User: The target is a bacterial phage-related protein: MSDKPIQWIGTSKEDLKNFPEDAKYKIGGQLRLIQQGKQPIDFKPMPVIGKGAEEIRIETGDSYRVFYVARFPESVYILHAFEKKPQKRILS

The starting design is a 64-residue minibinder: QEEEGEEDEENRMSKENRLEVKGHLLIALEDLSIRRKNGTMSASVADELMLIVSRIIILVMVNY

A model of the two together, with the target as the first chain:
């Protein structure tokens, strides 16, 4: 029984490959669930950007986000994967 | 100026980070447009995904 294939849009595959190994491991586990038609453990529906658009949230010390759409029967579409970098650190 | 914000990961994205992410999302729009034009993705799927990506750009630039 095969899982749904992933379609990597834009730079998403290369961006994910450059994440630290612990982040890639956690994201990979979530993507396998999505490919099997299951809900990932820590995701956020994002209806403001469109039906079926969702965000995987991964925290490993740094924050990572993956936007994806999985409602299509033929594929899971990975739209963008990135590290969320905060605006400012506390100094002095 | 004394900093009141100490919550780095809950704070909004830095301007540089937003611009970087926007750049990659624009590449995603171009990729979808190419897939639509060359027939490797159905027009309806490509159109839906392009709309979603466009709204993510707005979300990232305004809210993240």

How does it sit?

Reply: Its second and third helices lie against the target's strands and nearby loops. Helix 2 runs past target Ile9, His80 and Phe82, while helix 3 covers a hydrophobic patch including target Ile49, Phe67, Tyr77 and Leu79. Binder Arg12, Ser14 and Asn17 hydrogen-bond to the target's backbone between Glu83 and Gln87. All structures and binding effects here are computed, not measured.

User: In binder helix 2, Leu25 touches target His80 and Ile27 touches target Thr11. What does Leu25Ala/Ile27Thr do?

Reply: Predicted binding is unchanged. Both smaller residues keep their partners, so bulk seems unnecessary here. Binder His24 shifts from target His80 to Asp15, and binder Val21 reaches His80. The starting design remains the current lead.

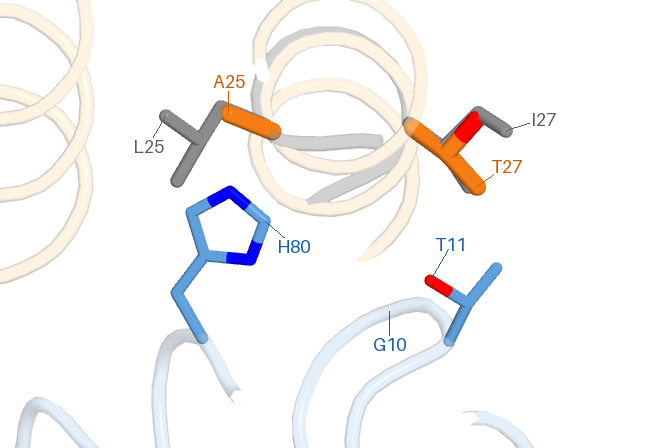
Leu25Ala/Ile27Thr beside target Gly10, Thr11 and His80, with old side chains gray, new ones orange and target residues blue. In every panel, a dashed line is a polar contact in that particular model; the text follows the consensus of the predictions, so the two can differ.

User: Glu9, in helix 1, has no stable contact with the target. What about Glu9Pro?

Reply: It scores level with the current lead. Proline only grazes target Gln87, probably too little to matter.

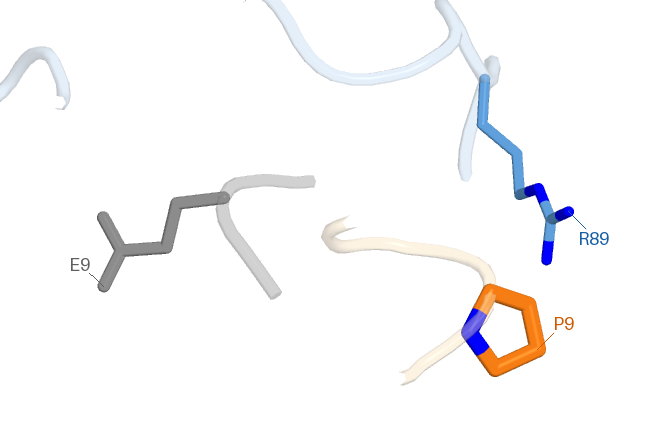
Glu9Pro near target Arg89, with the old binder overlaid on the new pose.

User: And Asp8Ser/Val53Leu? Asp8 makes no lasting contact, and Val53, in helix 3, rests on target Leu79.

Reply: There is no predicted gain or loss. Ser8 stays free, and Leu53 makes the same hydrophobic contact that valine does.

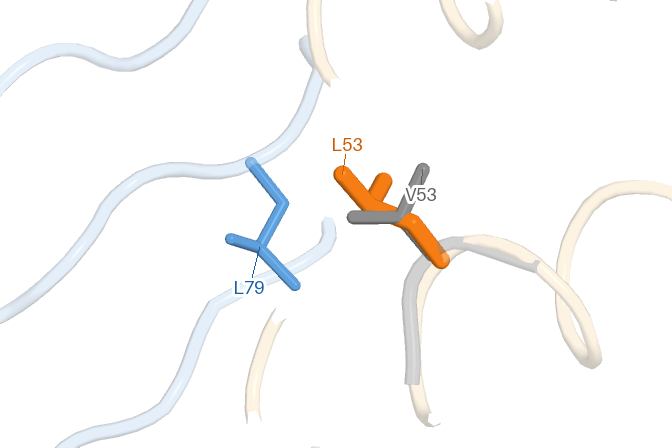
Val53Leu beside target Leu79.

User: Glu6, in helix 1, is off the interface. Asn17, in helix 2, bonds to the backbone of target Glu83 and Lys85 and lies against Lys85. How does Glu6Arg/Asn17Arg fare?

Reply: About the same in silico. Arg6 finds no partner and Arg17 keeps only the Glu83 bond. Binder Arg12 and Ser14 also lose their backbone bonds to the target, so the contacts leave the even result unexplained.

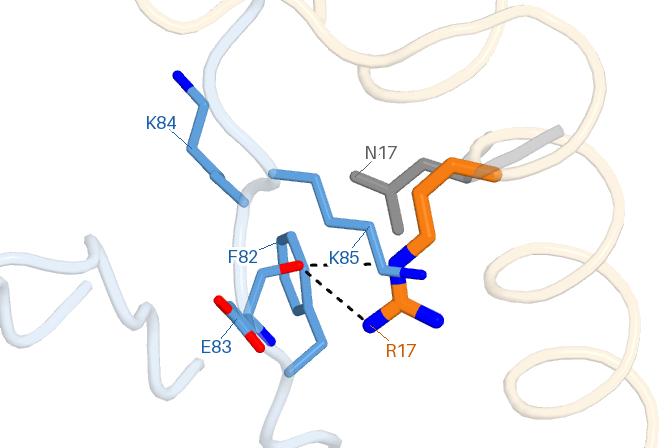
Asn17Arg beside target Phe82, Glu83, Lys84 and Lys85.

User: What about Val53Trp/Ile56Val in helix 3? Val53 contacts target Leu79, and Ile56 contacts target Ile49 and Phe67.

Reply: Predicted binding is reduced. Trp53 bonds to the backbone of target Leu79, and both new residues reach target His80. However, binder Met13 leaves target Phe82 and Lys84, and binder Arg12 loses its bond to target Gln87. The large ring may shift the binder, though the smaller Val56 could share responsibility.

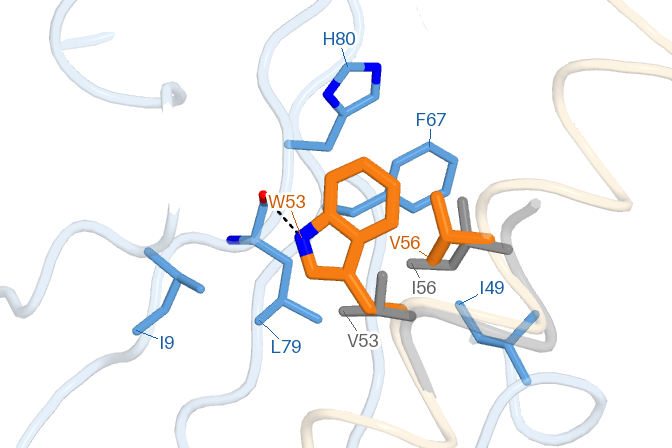
Val53Trp/Ile56Val among target Ile9, Ile49, Phe67, Leu79 and His80.

User: Neither Glu6 nor Asp8 holds on to the target. What happens with Glu6Trp/Asp8Leu?

Reply: The prediction stays level. Trp6 finds no partner, Leu8 brushes target Arg89, and binder Glu9 meets target Gln87. Hydrophobic groups presumably offer little where there is so little surface to bury.

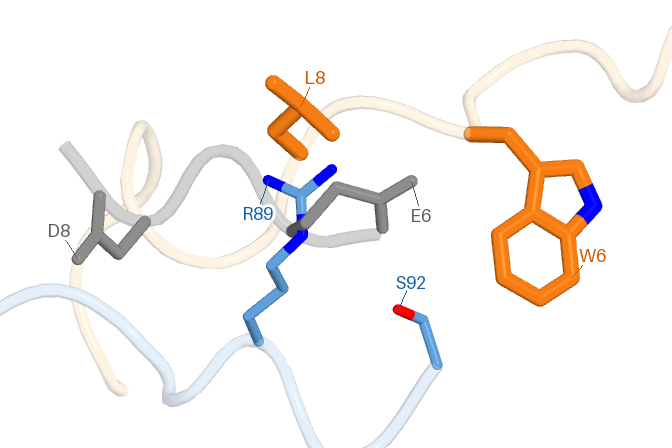
Glu6Trp/Asp8Leu near target Arg89 and Ser92, with the old binder overlaid on the new pose.

User: Asn11, in helix 1, grazes target Lys84. Arg35, in helix 2, bonds to the backbone of target Trp8 and leans on Ile9. What does Asn11Leu/Arg35Gln give?

Reply: No change in predicted binding. Leu11 makes a backbone bond to target Lys84 and meets Pro86, while Gln35 loses the Trp8 bond and hardly reaches Ile9. The effects may cancel, or both may be small.

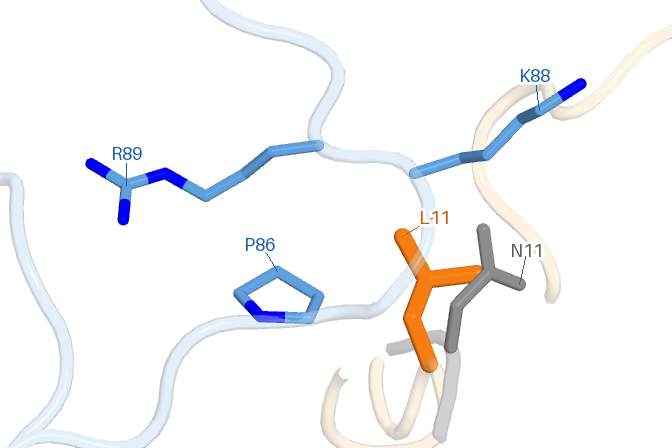
Asn11Leu near target Pro86, Lys88 and Arg89.

User: And Asp8Glu alone, at that free position in helix 1?

Reply: It ties with the current lead in silico. The longer side chain keeps the charge and only skims target Gln87.

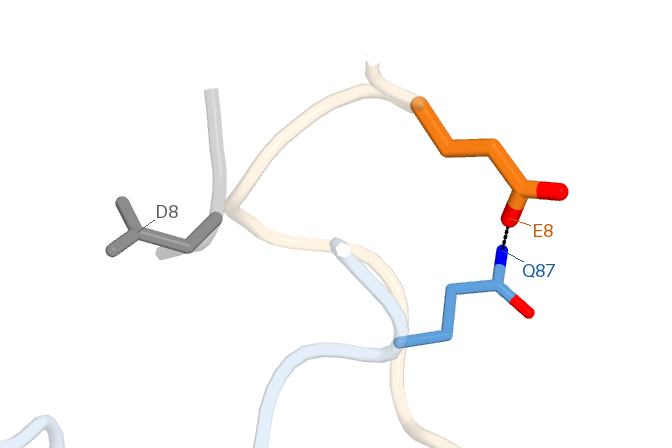
Asp8Glu near target Gln87, with the old binder overlaid on the new pose.

User: Met41, in the loop between helices 2 and 3, lies on target Tyr77. How about Met41Leu?

Reply: Predicted binding holds steady. Leucine covers the same tyrosine, so either hydrophobic side chain seems to serve.

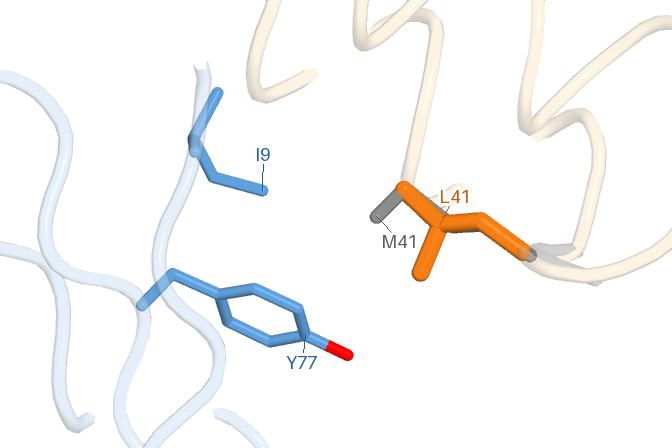
Met41Leu beside target Ile9 and Tyr77.

User: In helix 3, Leu49 contacts target Val69 and Tyr77, and Ile56 contacts target Ile49 and Phe67. What comes of Leu49Tyr/Ile56Phe?

Reply: This variant underperforms in silico. Tyr49 adds target Phe72, and Phe56 adds target Met46 and Phe82. Yet binder Val45 loses target Tyr77, and binder Tyr64 loses target Phe67. The rings may crowd out their neighbors, though neither mutation is tested alone.

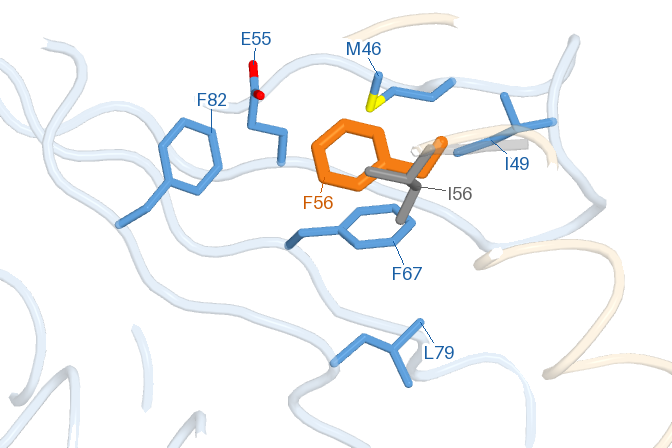
Ile56Phe among target Met46, Ile49, Glu55, Phe67, Leu79 and Phe82.

User: Val21, in helix 2, touches target Phe82. Val45, in helix 3, touches target Phe72 and Tyr77. What about Val21Asn/Val45Ile?

Reply: Predicted binding is improved, and this variant becomes the current lead. Asn21 keeps target Phe82 and hydrogen-bonds to His80, while Ile45 sits against the same aromatic rings as before. Binder Ile52 gains target Gly50, and binder Tyr64 loses target Phe67. A polar partner for the histidine, fuller packing on the rings, or both could explain the gain.

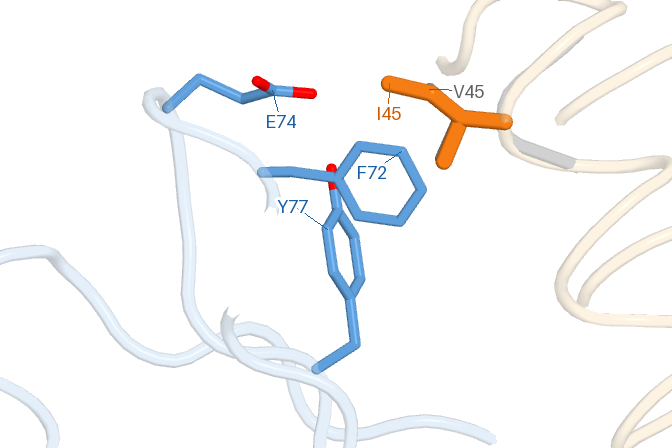
Val45Ile beside target Phe72, Glu74 and Tyr77.

User: Asn21 now bonds to target His80. Tyr64, at the binder's C-terminus, bonds to target Glu55 and touches Phe82. What does Asn21Val/Tyr64Leu do?

Reply: It scores below the current lead. Val21 touches target His80 and Phe82 without the hydrogen bond, and Leu64 has no stable contact. Binder Ile52 and Leu59 also lose target Gly50 and Phe67, respectively. Either mutation could account for the drop.

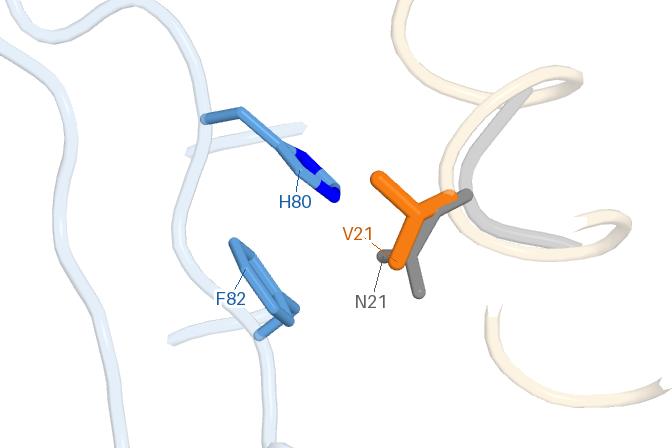
Asn21Val beside target His80 and Phe82.

User: In the current lead, Asn17 lies against target Lys85 and bonds to its backbone, and Leu59, in helix 3, touches target Phe67. And with Asn17Arg/Leu59Trp?

Reply: The variant is less likely to bind, by the model. Arg17 keeps the contact but loses the bond. Trp59 spreads onto target Met46 and Ile49, while binder Ile52 loses target Gly50. Since Asn17Arg is tolerated in an earlier variant, the bulky tryptophan is the likelier cause, though that is not isolated.

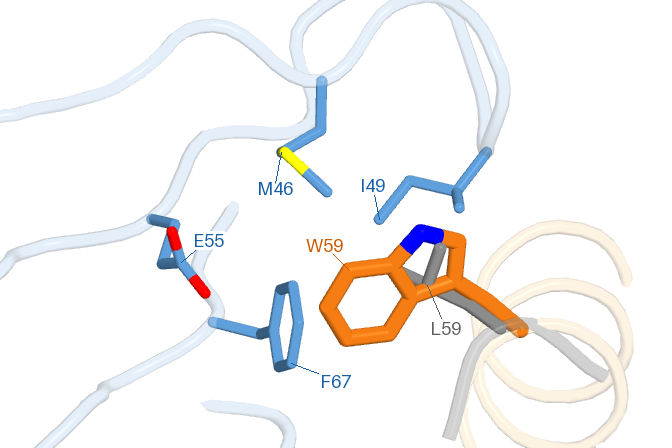
Leu59Trp among target Met46, Ile49, Glu55 and Phe67.

User: Arg55, in helix 3, rests against target Ile49. What about Arg55Val?

Reply: That is a predicted loss. Valine still touches target Ile49, but binder Ile52 loses target Gly50 and binder Leu59 loses target Phe67. A short, branched residue favors helices less than arginine does and may seat this one less well.

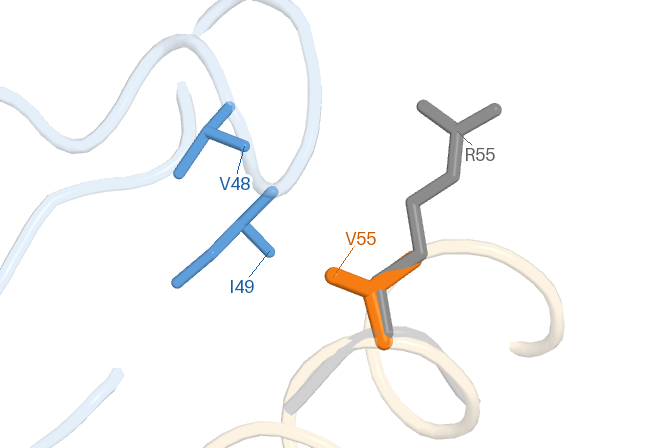
Arg55Val beside target Val48 and Ile49.

User: How does Tyr64Met fare, given the tyrosine's bond to target Glu55 and its contact with Phe82?

Reply: It outperforms the current lead in silico and takes its place. Met64 gives up the hydrogen bond but lies against target Phe82 and Lys84, and binder Leu49 gains target Leu79. Methionine's flexible, unbranched chain may fit a spot where leucine fails to settle.

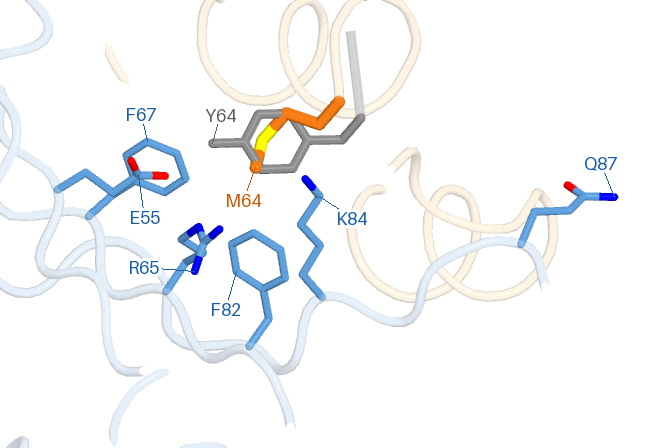
Tyr64Met among target Glu55, Arg65, Phe67, Phe82, Lys84 and Gln87.

User: What does Arg55Lys do, where the arginine leans on target Ile49?

Reply: Predicted binding is unchanged. Lysine keeps that contact, and binder Ser14 gains target Gln87. Binder Ile52 loses target Gly50 here too, so that contact alone is unlikely to explain the valine result. Length, positive charge or helix preference may be what matters.

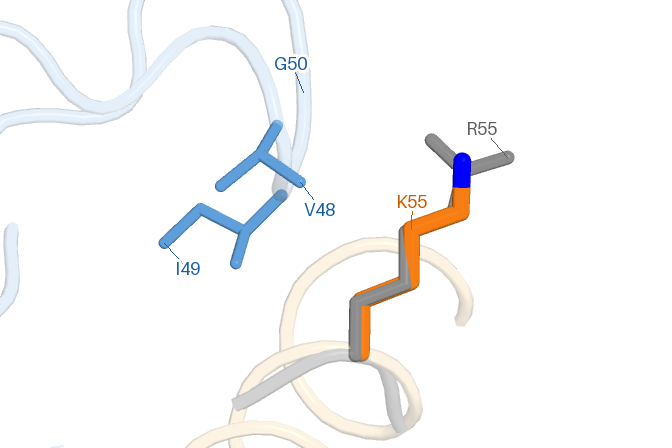
Arg55Lys beside target Val48, Ile49 and Gly50.

User: Glu48, in helix 3, forms a salt bridge with target Arg71 and touches Phe72. What about Glu48Pro?

Reply: It scores about even with the current lead. Proline only brushes those residues, suggesting that the salt bridge adds little. Its place near the start of the helix may make proline tolerable.

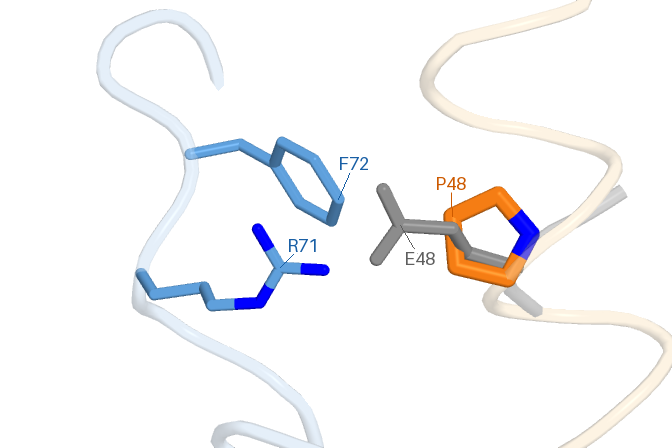
Glu48Pro beside target Arg71 and Phe72.

User: Glu30, in helix 2, has no regular partner on the target. What happens with Glu30Lys?

Reply: The charge reversal leaves predicted binding where it is, probably because lysine finds no partner either. Binder Ile52 loses target Ala53 at no evident cost.

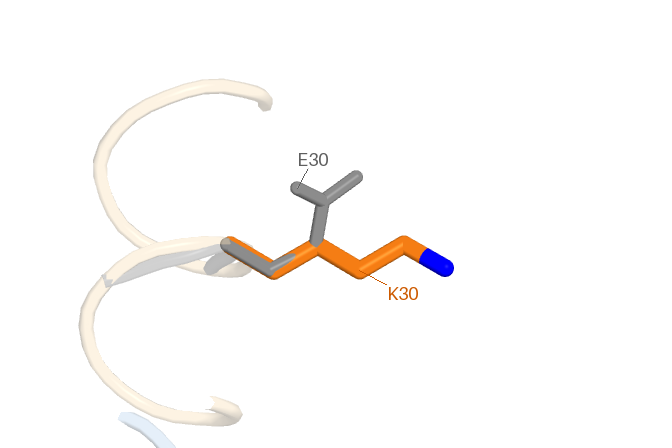
Glu30Lys, with no target residue close enough to draw.

User: Which design is best overall, and what does this target want?

Reply: The best carries Val21Asn/Val45Ile/Tyr64Met: QEEEGEEDEENRMSKENRLENKGHLLIALEDLSIRRKNGTMSASIADELMLIVSRIIILVMVNM

It scores far above the starting design in silico, and its modelled interface is confident.

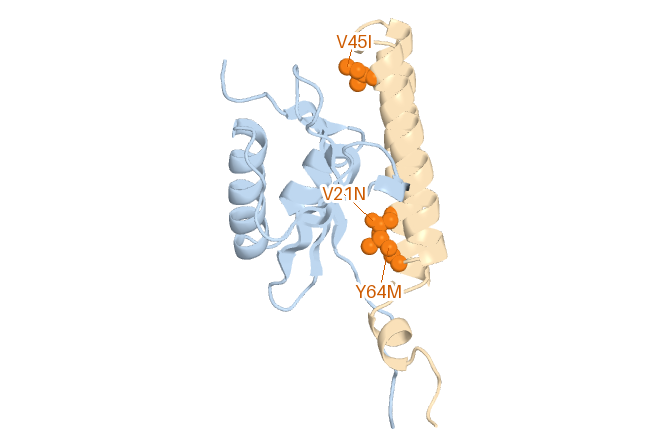
The whole final complex, with the target pale blue, the binder pale orange and the side chains that differ from the start as orange spheres.

The predictions favor medium-sized aliphatic side chains along binder helix 3. Ile45 and Leu49 cover the area around target Phe72 and Tyr77, while Ile52, Val53, Ile56 and Leu59 cover target Ile49, Phe67 and Leu79. They also favor a flexible methionine at binder position 64, against target Phe82 and Lys84, and a long, basic residue at position 55. Binder Asn21 supplies a hydrogen bond to target His80, though its benefit is never separated from that of Ile45.

Binder Leu32 and Arg35 hold target Ile9, and binder Arg12, Ser14 and Asn17 bond to the target's backbone, but some of these polar contacts can go without a predicted cost. The tested changes in helix 1 and at positions 30 and 48 make little difference.

The predictions argue against valine at binder position 55 and against new aromatic rings in helix 3. Every variant adding such a ring at 49, 53, 56 or 59 underperforms in silico despite new contacts, although each carries more than one mutation.